A phenylalanine in a surface loop marked the site studied on the target, the gamma subunit of a bacterial 2-oxoacid:ferredoxin oxidoreductase. The binder was a nanobody, numbered here sequentially rather than by an antibody scheme. All structures and binding changes were computational predictions, not observations.

Target sequence: MSDNNRVYNVLIVGVGGQGIILASDVLGRVAAAYGYDVKKNEIHGMAQRGGSVSSHVRFGKTVSSPIIRVGEADVLLSFEQLETVRYFPFLSEKGKVILNDQKILPPAVFTGKQEYPSDVIQKIKAKVPDMVVVDGISVAERLGNPRVVNVIFLGVLSKYLDIPVEVYEKVLRESLKPKLVDINLKAFHEGRSLAS

Starting nanobody sequence: QVQLQESGGGLVQAGGSLRLSCAASGTIPGVDGDGWYRQAPGKEREFVAAINLFEFTNYADSVKGRFTISRDNAKNTVYLQMNSLKPEDTAVYYCAVEFFSDEDGQLRPYWGQGTQVTVSS

A model of the two together, with the target as the first chain:
């Protein structure tokens, strides 16, 4: 059963400055700490800040390439509403979508300036009714630290992966300054509670 | 290899209408949307309109209210309805699709050959 080379494909997307790279780095460290082979690739568009960012994170017994193929993402973790639409082609038939309910106008490579539509979440839900939508900023502020949004979403994500909670907790303790550990563990567990 | 074929261009008097079509000869994996661009003589290619997989549309300011982009998925075809045409709309109009490459994950354009639109005063 566990002898199949199950490769987990997690695509993390958003706009520059939302901590996409940090979220993907922590996930990669979690998968590696669990004993998985991990490959990652970050793609930054033409703009340095405020531009489209995607991070491909793949892990399993053996991973041959860092790039997730179109239609093969097990989870699309998106930090911005319209970036969810942009990267939708990556989602597998049974893939899960986790969305931070935030609107930041993404840069347009082939489009001009665009007004932000009011019905993005509604239209995604029509195709993915079980999408998890969280106002990550409001949750982080309720916890008392606006900088833990990414860890909240790591918590949500963890419910869709086969890596035990203890591994996430270990990586968070090892990666953070001691004074930041407790709030980030709270954020992680809050995220897990929001997944169901 | 997939080809994009534009049609529907031509000569029209100011105030008139044209409908451009862009047919794809096959499926491009990883397409996130379709768009129209134009290039007038001596000018840079500029954005006109786009439509994505969820049918959200966006328009250049110069064409808002006059141009409408739409897609017929059954025909694998994108349209640009151009109304109230002005001499300033004179250009070669290019269809483009954006797609994600399995090689590097980058969003890449795939361009058509273009169709001429000439608006006489």
């Amino acid at each position: 059963m566990s002898d199949n080379n199950r490769v987990y494909n997690v695509l993390i997307v958003g706009v520059g400055g939302q901590g996409i790279i940090l979220a993907s780095d922590v996930l990669g460290r979690v998968a590696a700490a669990y004993g998985y082979d991990v490959k990652k690739n970050e793609i930054h568009g033409m703009a340095q800040r405020g531009g489209s960012v995607s991070s491909h994170v793949r892990f399993g017994k053996t991973v041959s390439s860092p790039i997730i193929r179109v239609g093969e993402a097990d989870v699309l973790l998106s930090f911005e509403q319209l970036e969810t639409v942009r990267y939708f082609p990556f989602l597998s038939e049974k893939g899960k979508v986790i969305l931070n309910d935030q609107k930041i106008l993404p840069p347009a490579v082939f489009t001009g300036k665009q007004e932000y539509p009011s019905d993005v979440i509604q239209k995604i839900k029509a195709k993915v009714p079980d999408m998890v939508v969280v106002d990550g900023i409001s949750v982080a502020e309720r916890l008392g630290n606006p900088r833990v949004v990414n860890v909240i979403f790591l918590g949500v994500l963890s419910k869709y992966l086969d890596i035990p909670v203890e591994v996430y907790e270990k990586v968070l303790r090892e990666s953070l300054k001691p004074k930041l550990v407790d709030i980030n563990l709270k954020a992680f567990h809050e995220g897990r509670s929001l997944a169901s | 290899q997939v080809q994009l074929q534009e049609s529907g261009g031509g000569l029209v008097q100011a105030g008139g209408s044209l409908r451009l079509s862009c047919a794809a000869s096959g499926t491009i994996p990883g397409v996130d949307g379709d768009g129209w661009y134009r290039q007038a003589p001596g000018k840079e290619r500029e954005f006109v309109a786009a439509i994505n997989l969820f049918e959200f549309t966006n328009y250049a300011d110069s064409v808002k209210g006059r141009f409408t982009i739409s897609r017929d998925n059954a025909k694998n075809t994108v349209y640009l309805q151009m109304n109230s045409l002005k001499p300033e709309d004179t250009a070669v109009y290019y269809c483009a699709v954006e797609f994600f490459s399995d090689e590097d994950g980058q969003l890449r354009p795939y361009w058509g050959q273009g169709t001429q639109v000439t608006v006489s005063s």

At the start, the binder's framework residues Tyr37 and Phe47 lay against that phenylalanine, target Phe110. CDR2 covered a helical patch around target Val85, Phe88 and Ile124, while CDR1 and CDR3 met target Arg86. Each design was compared with the parent sequence, the best found up to that point. Substituted residues always belonged to the binder, and the residues they touched to the target.

Design 1 carried D104S+L107F in CDR3, where Asp104 had grazed target Asn41, Ile43 and Ile67, and Leu107 had grazed Arg86. On this prediction, the pair would make binding much weaker. Ser104 made no lasting contact. Phe107 packed against Arg86 and Tyr87, but the binder's Phe100 lost both, suggesting that the rings competed for one surface.

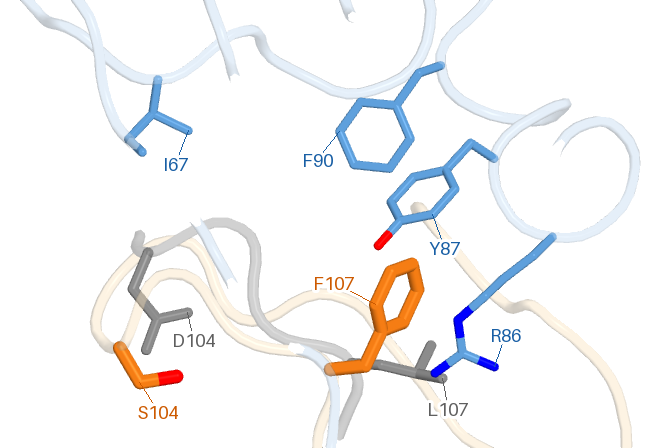
L107F and D104S near target Ile67, Arg86, Tyr87 and Phe90, with old side chains gray, new ones orange and target residues blue. The close-ups each come from a single predicted structure, whose polar contacts are dashed; some don't hold up in repeat predictions, and the text doesn't count them.

Design 2, D32P+D104T, replaced the CDR1 aspartate that formed a salt bridge with target Arg86, along with the lightly engaged Asp104. According to the prediction, the binder became better at holding the target, and this became the parent sequence. Pro32 packed against Arg86, Thr104 kept the same faint contacts, and the binder's Asp102 lost its salt bridge to target Arg69. Both ion pairs were evidently dispensable; proline may have compensated by stiffening the loop.

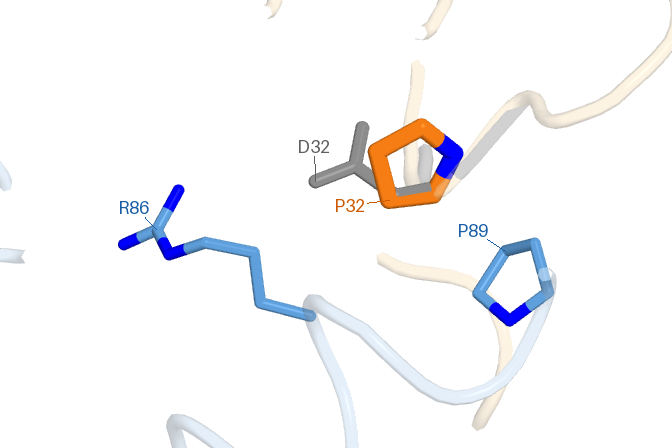
D32P beside target Arg86 and Pro89.

Design 3 combined G33E+F56G+E98L. Gly33 and Glu98 had no steady contacts, whereas Phe56 in CDR2 lay on target Pro117, Asp119, Val120 and Lys123. Built from the parent sequence, the variant was the stronger predicted binder and replaced it. Gly56 only brushed Lys123, Glu33 and Leu98 made no steady contact, and binder Pro32 gained target Pro89. These contacts did not readily explain the gain, although the ring at 56 was clearly not essential.

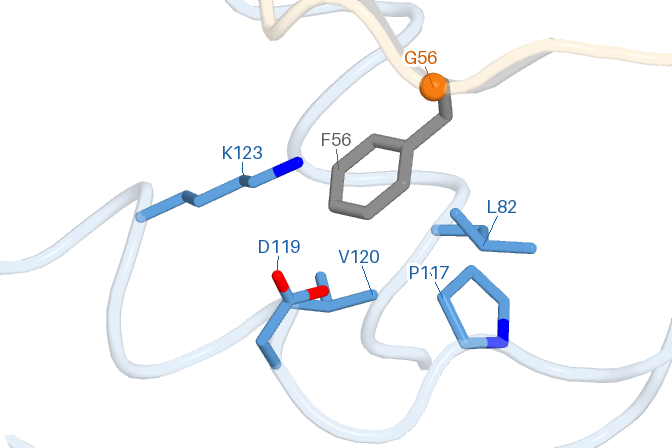
F56G near target Pro117, Asp119, Val120 and Lys123.

Design 4 introduced F54L+D102N. Phe54 had packed among target Val85, Phe88, Lys123, Ile124 and Lys127, with a backbone hydrogen bond to Lys123; Asp102 had touched Arg69 and bonded to the Val70 backbone. On this prediction, the changes would weaken binding. Asn102 preserved its contacts, but Leu54 lost Phe88 and the hydrogen bond, perhaps because the smaller side chain filled the patch less fully.

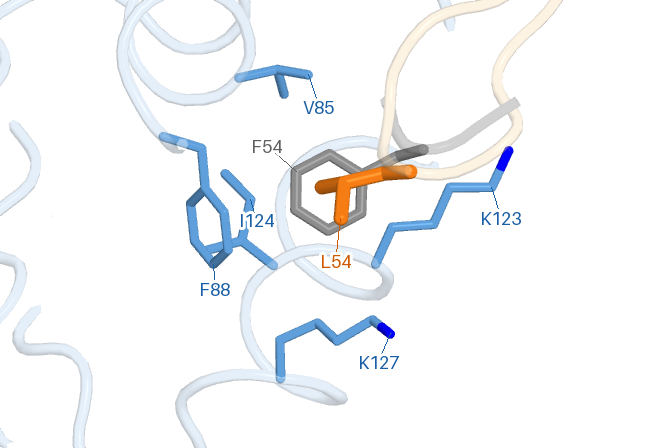
F54L among target Val85, Phe88, Lys123, Ile124 and Lys127.

Design 5, F54P+F100L, altered the same Phe54 and also Phe100, which rested on target Arg86, Tyr87 and Phe90. The prediction made the binder far worse at holding the target. No reliable pose emerged, plausibly because two broad hydrophobic contacts were reduced at once.

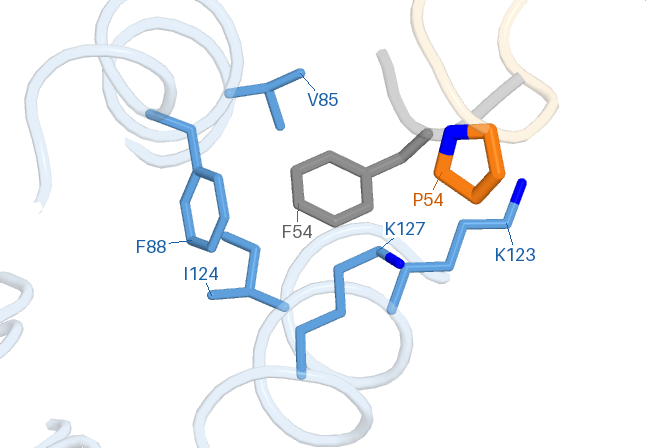
F54P, overlaid on the parent's pose, with target Val85, Phe88 and Ile124.

Design 6 made L53V+F54L+E55D in CDR2. Leu53 had packed on target Phe88 and Pro89, Phe54 occupied the helical patch, and Glu55 had no steady partner. The variant was the stronger predicted binder and became the parent sequence. Val53 lay on Val85 and Pro89, Asp55 skimmed Lys123, and Leu54 retained all of phenylalanine's packing partners, including Phe88. The contrast with design 4 suggested that leucine's fit depended on its neighbors, with the smaller Val53 possibly leaving it room.

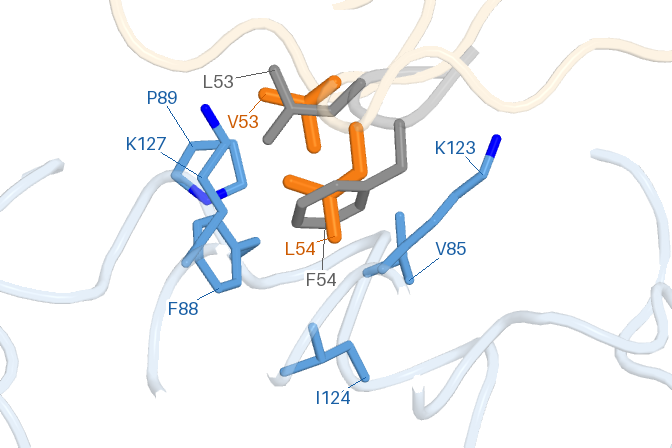
F54L and L53V against target Val85, Phe88, Pro89 and Ile124.

Design 7 carried V31Y+L98S+G105F. Val31 had brushed target Pro89, Leu98 by now packed on Phe110, and Gly105 lay at the edge of Ile43 and Ile67. On this prediction, the set would weaken binding greatly. Phe105 reached target Phe90, but Tyr31 and Ser98 held no steady contact, and binder Pro32 left Pro89. A small polar serine was probably a poor partner for the Phe110 ring.

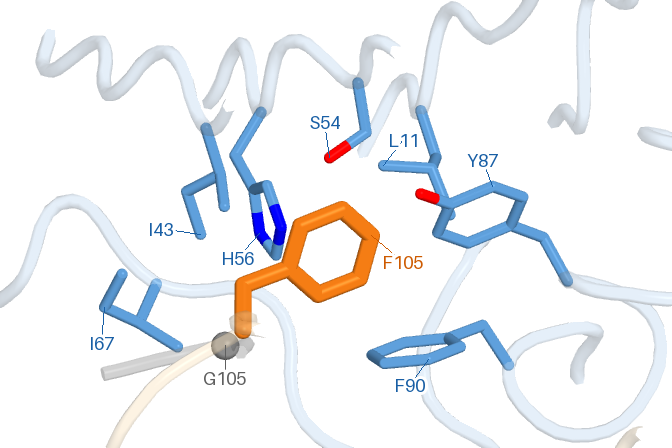
G105F near target Ile43, Ile67, Tyr87 and Phe90.

Design 8, N52A+L54E+G56D, changed Asn52, which touched target Val85, Leu54 in the helical patch, and Gly56 beside Lys123. According to the prediction, the binder held the target far less well. It could not be placed with confidence. Despite the nearby lysines, a carboxylate at 54 probably suited the nonpolar Val85, Phe88 and Ile124 poorly.

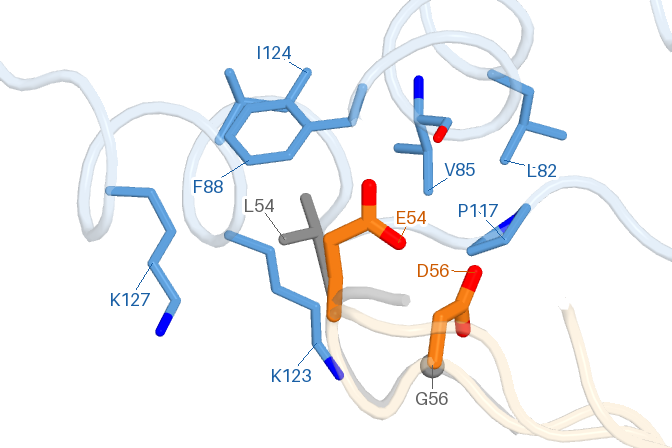
L54E and G56D, overlaid on the parent's pose, near target Val85, Phe88, Lys123 and Lys127.

Design 9 introduced P32E+V53L+L54Y. Pro32 had packed on target Arg86 and Pro89, Val53 on Val85 and Pro89, and Leu54 in the adjoining patch. The variant was by far the weaker predicted binder, with no dependable pose. Since Leu53 and Phe54 had been accommodated earlier, the tyrosine hydroxyl or the loss of proline seemed likelier causes than bulk alone.

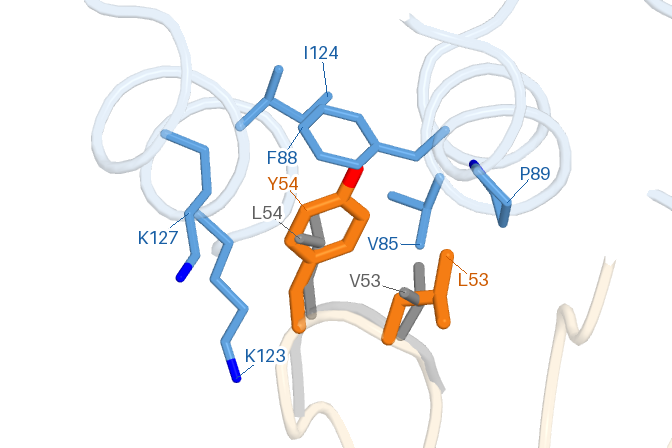
L54Y and V53L, overlaid on the parent's pose, with target Val85, Phe88 and Pro89.

Design 10, G30A+L107T, changed two peripheral residues: Gly30 skimmed target Val70 and Pro89, and Leu107 skimmed Arg86. On this prediction, binding would be much weaker. Ala30 kept the light contacts, Thr107 had none, and binder Pro32 lost Pro89, while a few contacts formed elsewhere. These small shifts left the size of the loss unexplained.

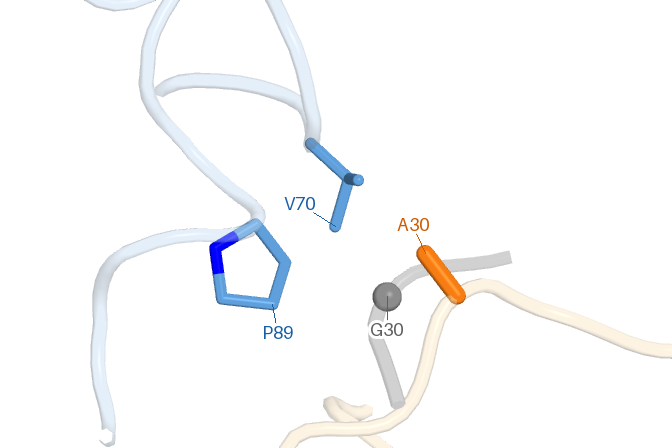
G30A beside target Val70 and Pro89.

Design 11 made D102G+L107H+P109F in CDR3. Asp102 had only light contact with target Ile67 and Val70, as had Leu107 with Arg86, while Pro109 packed on Phe110. The prediction left the binder much worse at holding the target, and its placement was uncertain. Adding a glycine while removing a proline may have loosened the loop.

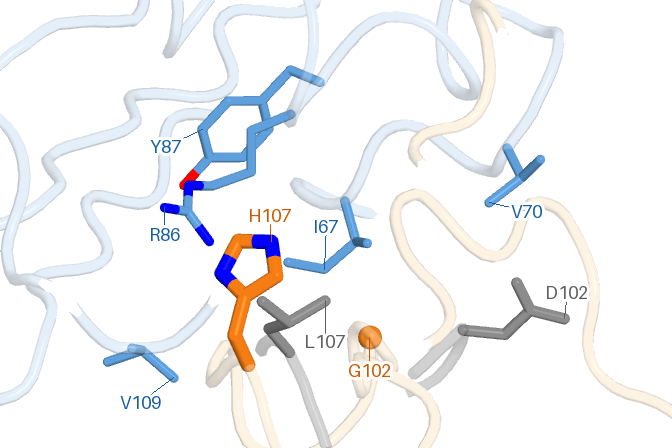
L107H and D102G near target Ile67, Val70, Arg86 and Tyr87.

Design 12 combined P32A+F100I+L107F, all at positions that touched target Arg86; Pro32 also met Pro89, and Phe100 met Tyr87 and Phe90. The variant was predicted to be the weaker binder. Ala32 barely reached its partners, Ile100 lay on Val70, Pro89 and Phe90, and Phe107 took over Arg86 and Tyr87. Binder Tyr37 and Val53 lost packing on Phe110 and Pro89, respectively. As in design 1, a ring at 107 apparently could not make up for contacts lost elsewhere.

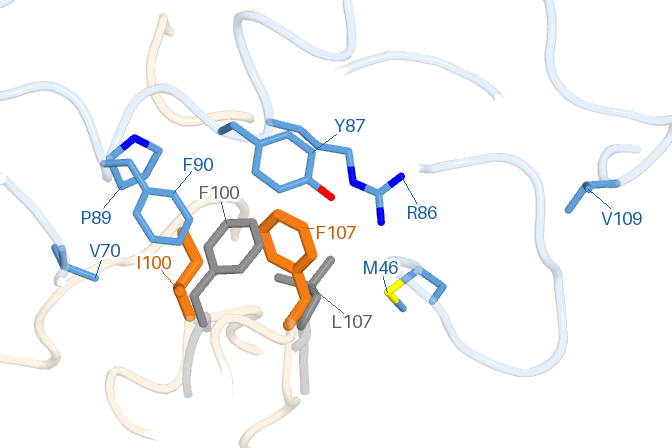
F100I and L107F with target Val70, Arg86, Tyr87, Pro89 and Phe90.

Design 13, N52V+L98I+G105Y, replaced Asn52 on target Val85, Leu98 on Phe110, and Gly105 near Ile43 and Ile67. On this prediction, the substitutions would sharply weaken binding. No trustworthy pose was found. As in design 7, an aromatic ring at 105 may have distorted CDR3, although both designs also changed position 98.

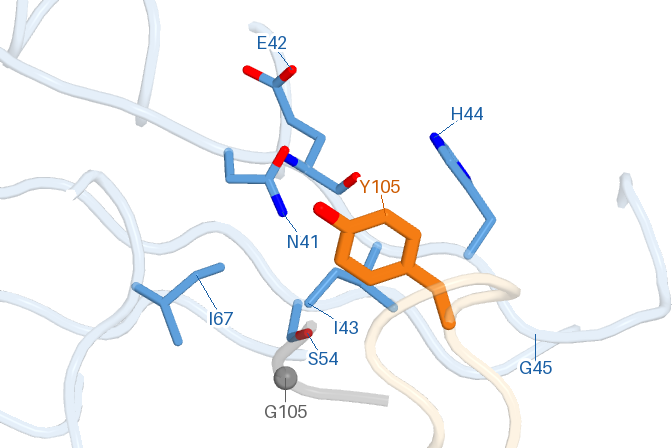
G105Y, overlaid on the parent's pose, near target Asn41, Ile43 and Ile67.

Design 14 carried L54I+G56Y+T104E. Leu54 had filled the helical patch, Gly56 had grazed target Lys123, and Thr104 had grazed Asn41, Ile43 and Ile67. According to the prediction, the binder's hold became far worse. Tyr56 packed on Pro117, Asp119 and Val120 and hydrogen-bonded to the latter two, but the pose shifted. Ile54 kept only Val85 and Lys123, and binder Val53 and Tyr37 lost their packing. New contacts at the rim seemed to have come at the expense of central ones.

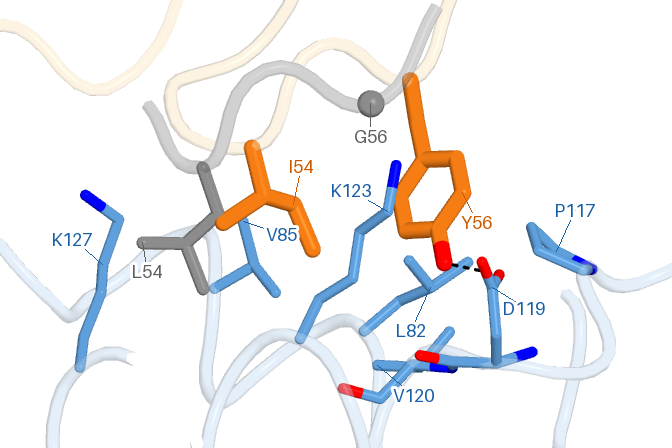
L54I and G56Y with target Val85, Pro117, Asp119, Val120 and Lys123.

Design 15, L54I+L98F+D102F, changed the leucines on the helical patch and on target Phe110, plus Asp102 near Ile67 and Val70. The variant was a much weaker predicted binder and had no well-defined pose. Isoleucine, which branches close to the backbone, may have fitted position 54 poorly, though the added rings could also have crowded CDR3.

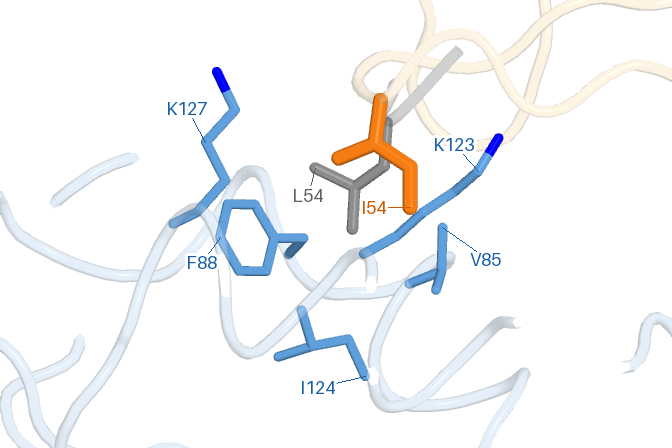
L54I, overlaid on the parent's pose, among target Val85, Phe88 and Ile124.

Design 16 introduced L54R+F100L, affecting the residues that covered target Val85, Phe88 and Ile124 and target Arg86, Tyr87 and Phe90, respectively. On this prediction, binding would fall steeply. The complex was not confidently modelled. Arginine would bring positive charge beside Lys123 and Lys127, while leucine would offer less surface than the ring it replaced.

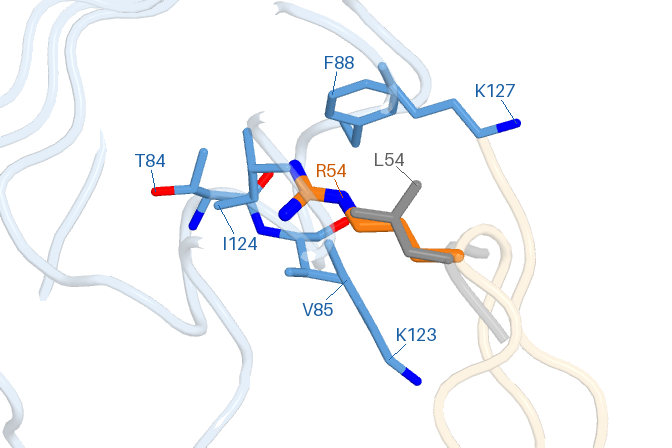
L54R, overlaid on the parent's pose, near target Phe88, Lys123 and Lys127.

Design 17 made G30L+V31M in CDR1, where both residues had brushed target Pro89 and Gly30 also Val70. The prediction made the binder far worse at holding the target. Leu30 packed on Pro89, while Met31 had no steady partner. The contacts did not account for the loss, but together with design 10 it suggested that the loop needed glycine's backbone freedom at 30.

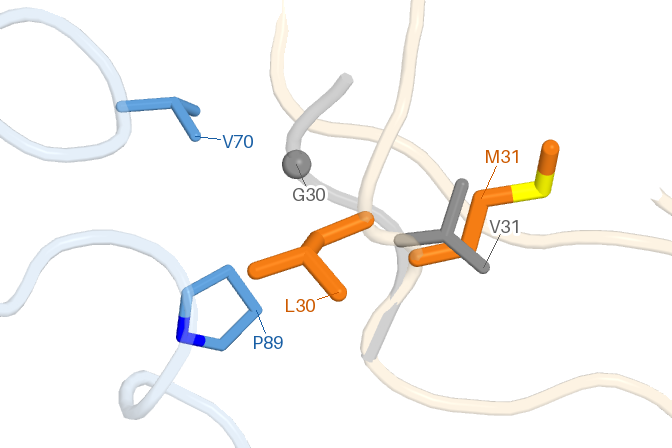
G30L and V31M beside target Val70 and Pro89.

Design 18, L54R+G56E+F100I, replaced Leu54 in the helical patch, Gly56 beside target Lys123, and Phe100 on Arg86, Tyr87 and Phe90. The variant was predicted to bind much more weakly, and no credible pose was obtained. As in designs 5 and 16, disturbing both hydrophobic anchors was the likely cause.

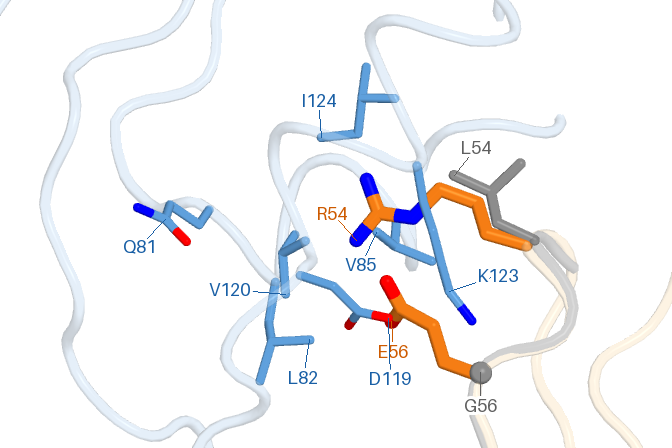
L54R and G56E, overlaid on the parent's pose, near target Val85, Asp119 and Lys123.

The best sequence overall was design 6, carrying D32P+G33E+L53V+F54L+E55D+F56G+E98L+D104T. It had a confidently modelled interface and was predicted to bind far better than the starting nanobody.

Final sequence: QVQLQESGGGLVQAGGSLRLSCAASGTIPGVPEDGWYRQAPGKEREFVAAINVLDGTNYADSVKGRFTISRDNAKNTVYLQMNSLKPEDTAVYYCAVLFFSDETGQLRPYWGQGTQVTVSS

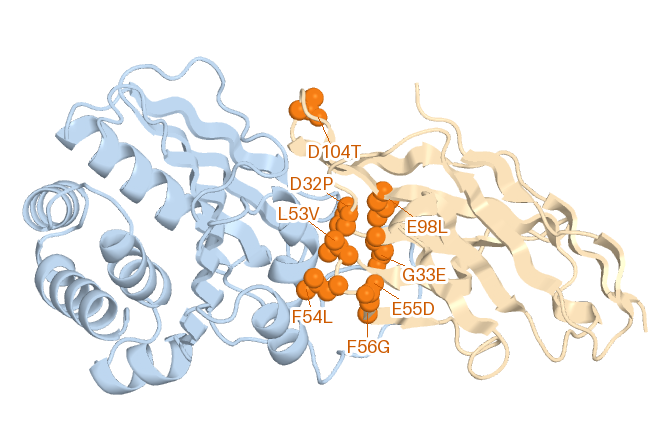
The final complex, with the target pale blue, the binder pale orange and side chains that differ from the start as orange spheres.

The predictions favored compact, largely nonpolar packing on three parts of the target, although no substitution was tested alone. The helical patch of Val85, Phe88 and Ile124, flanked by Lys123 and Lys127, was best served by binder Leu54 alongside Val53 and Asn52; phenylalanine also fitted at 54. Target Arg86, Tyr87, Pro89 and Phe90 favored an aromatic ring at binder position 100 and proline at 32, with no need for a salt bridge. Target Phe110 was enclosed by binder Tyr37, which also hydrogen-bonded to its backbone, and by Leu98, Pro109 and Trp111, while binder Phe47 lay on target Thr111.

The predictions disfavored designs with charged residues, proline, isoleucine or tyrosine at binder position 54, smaller side chains at 100, or replacements for Gly30, Gly105 and Leu107. Added bulk at the rim often made new contacts without improving predicted binding, so the favored course was to keep those positions small and preserve the central packing.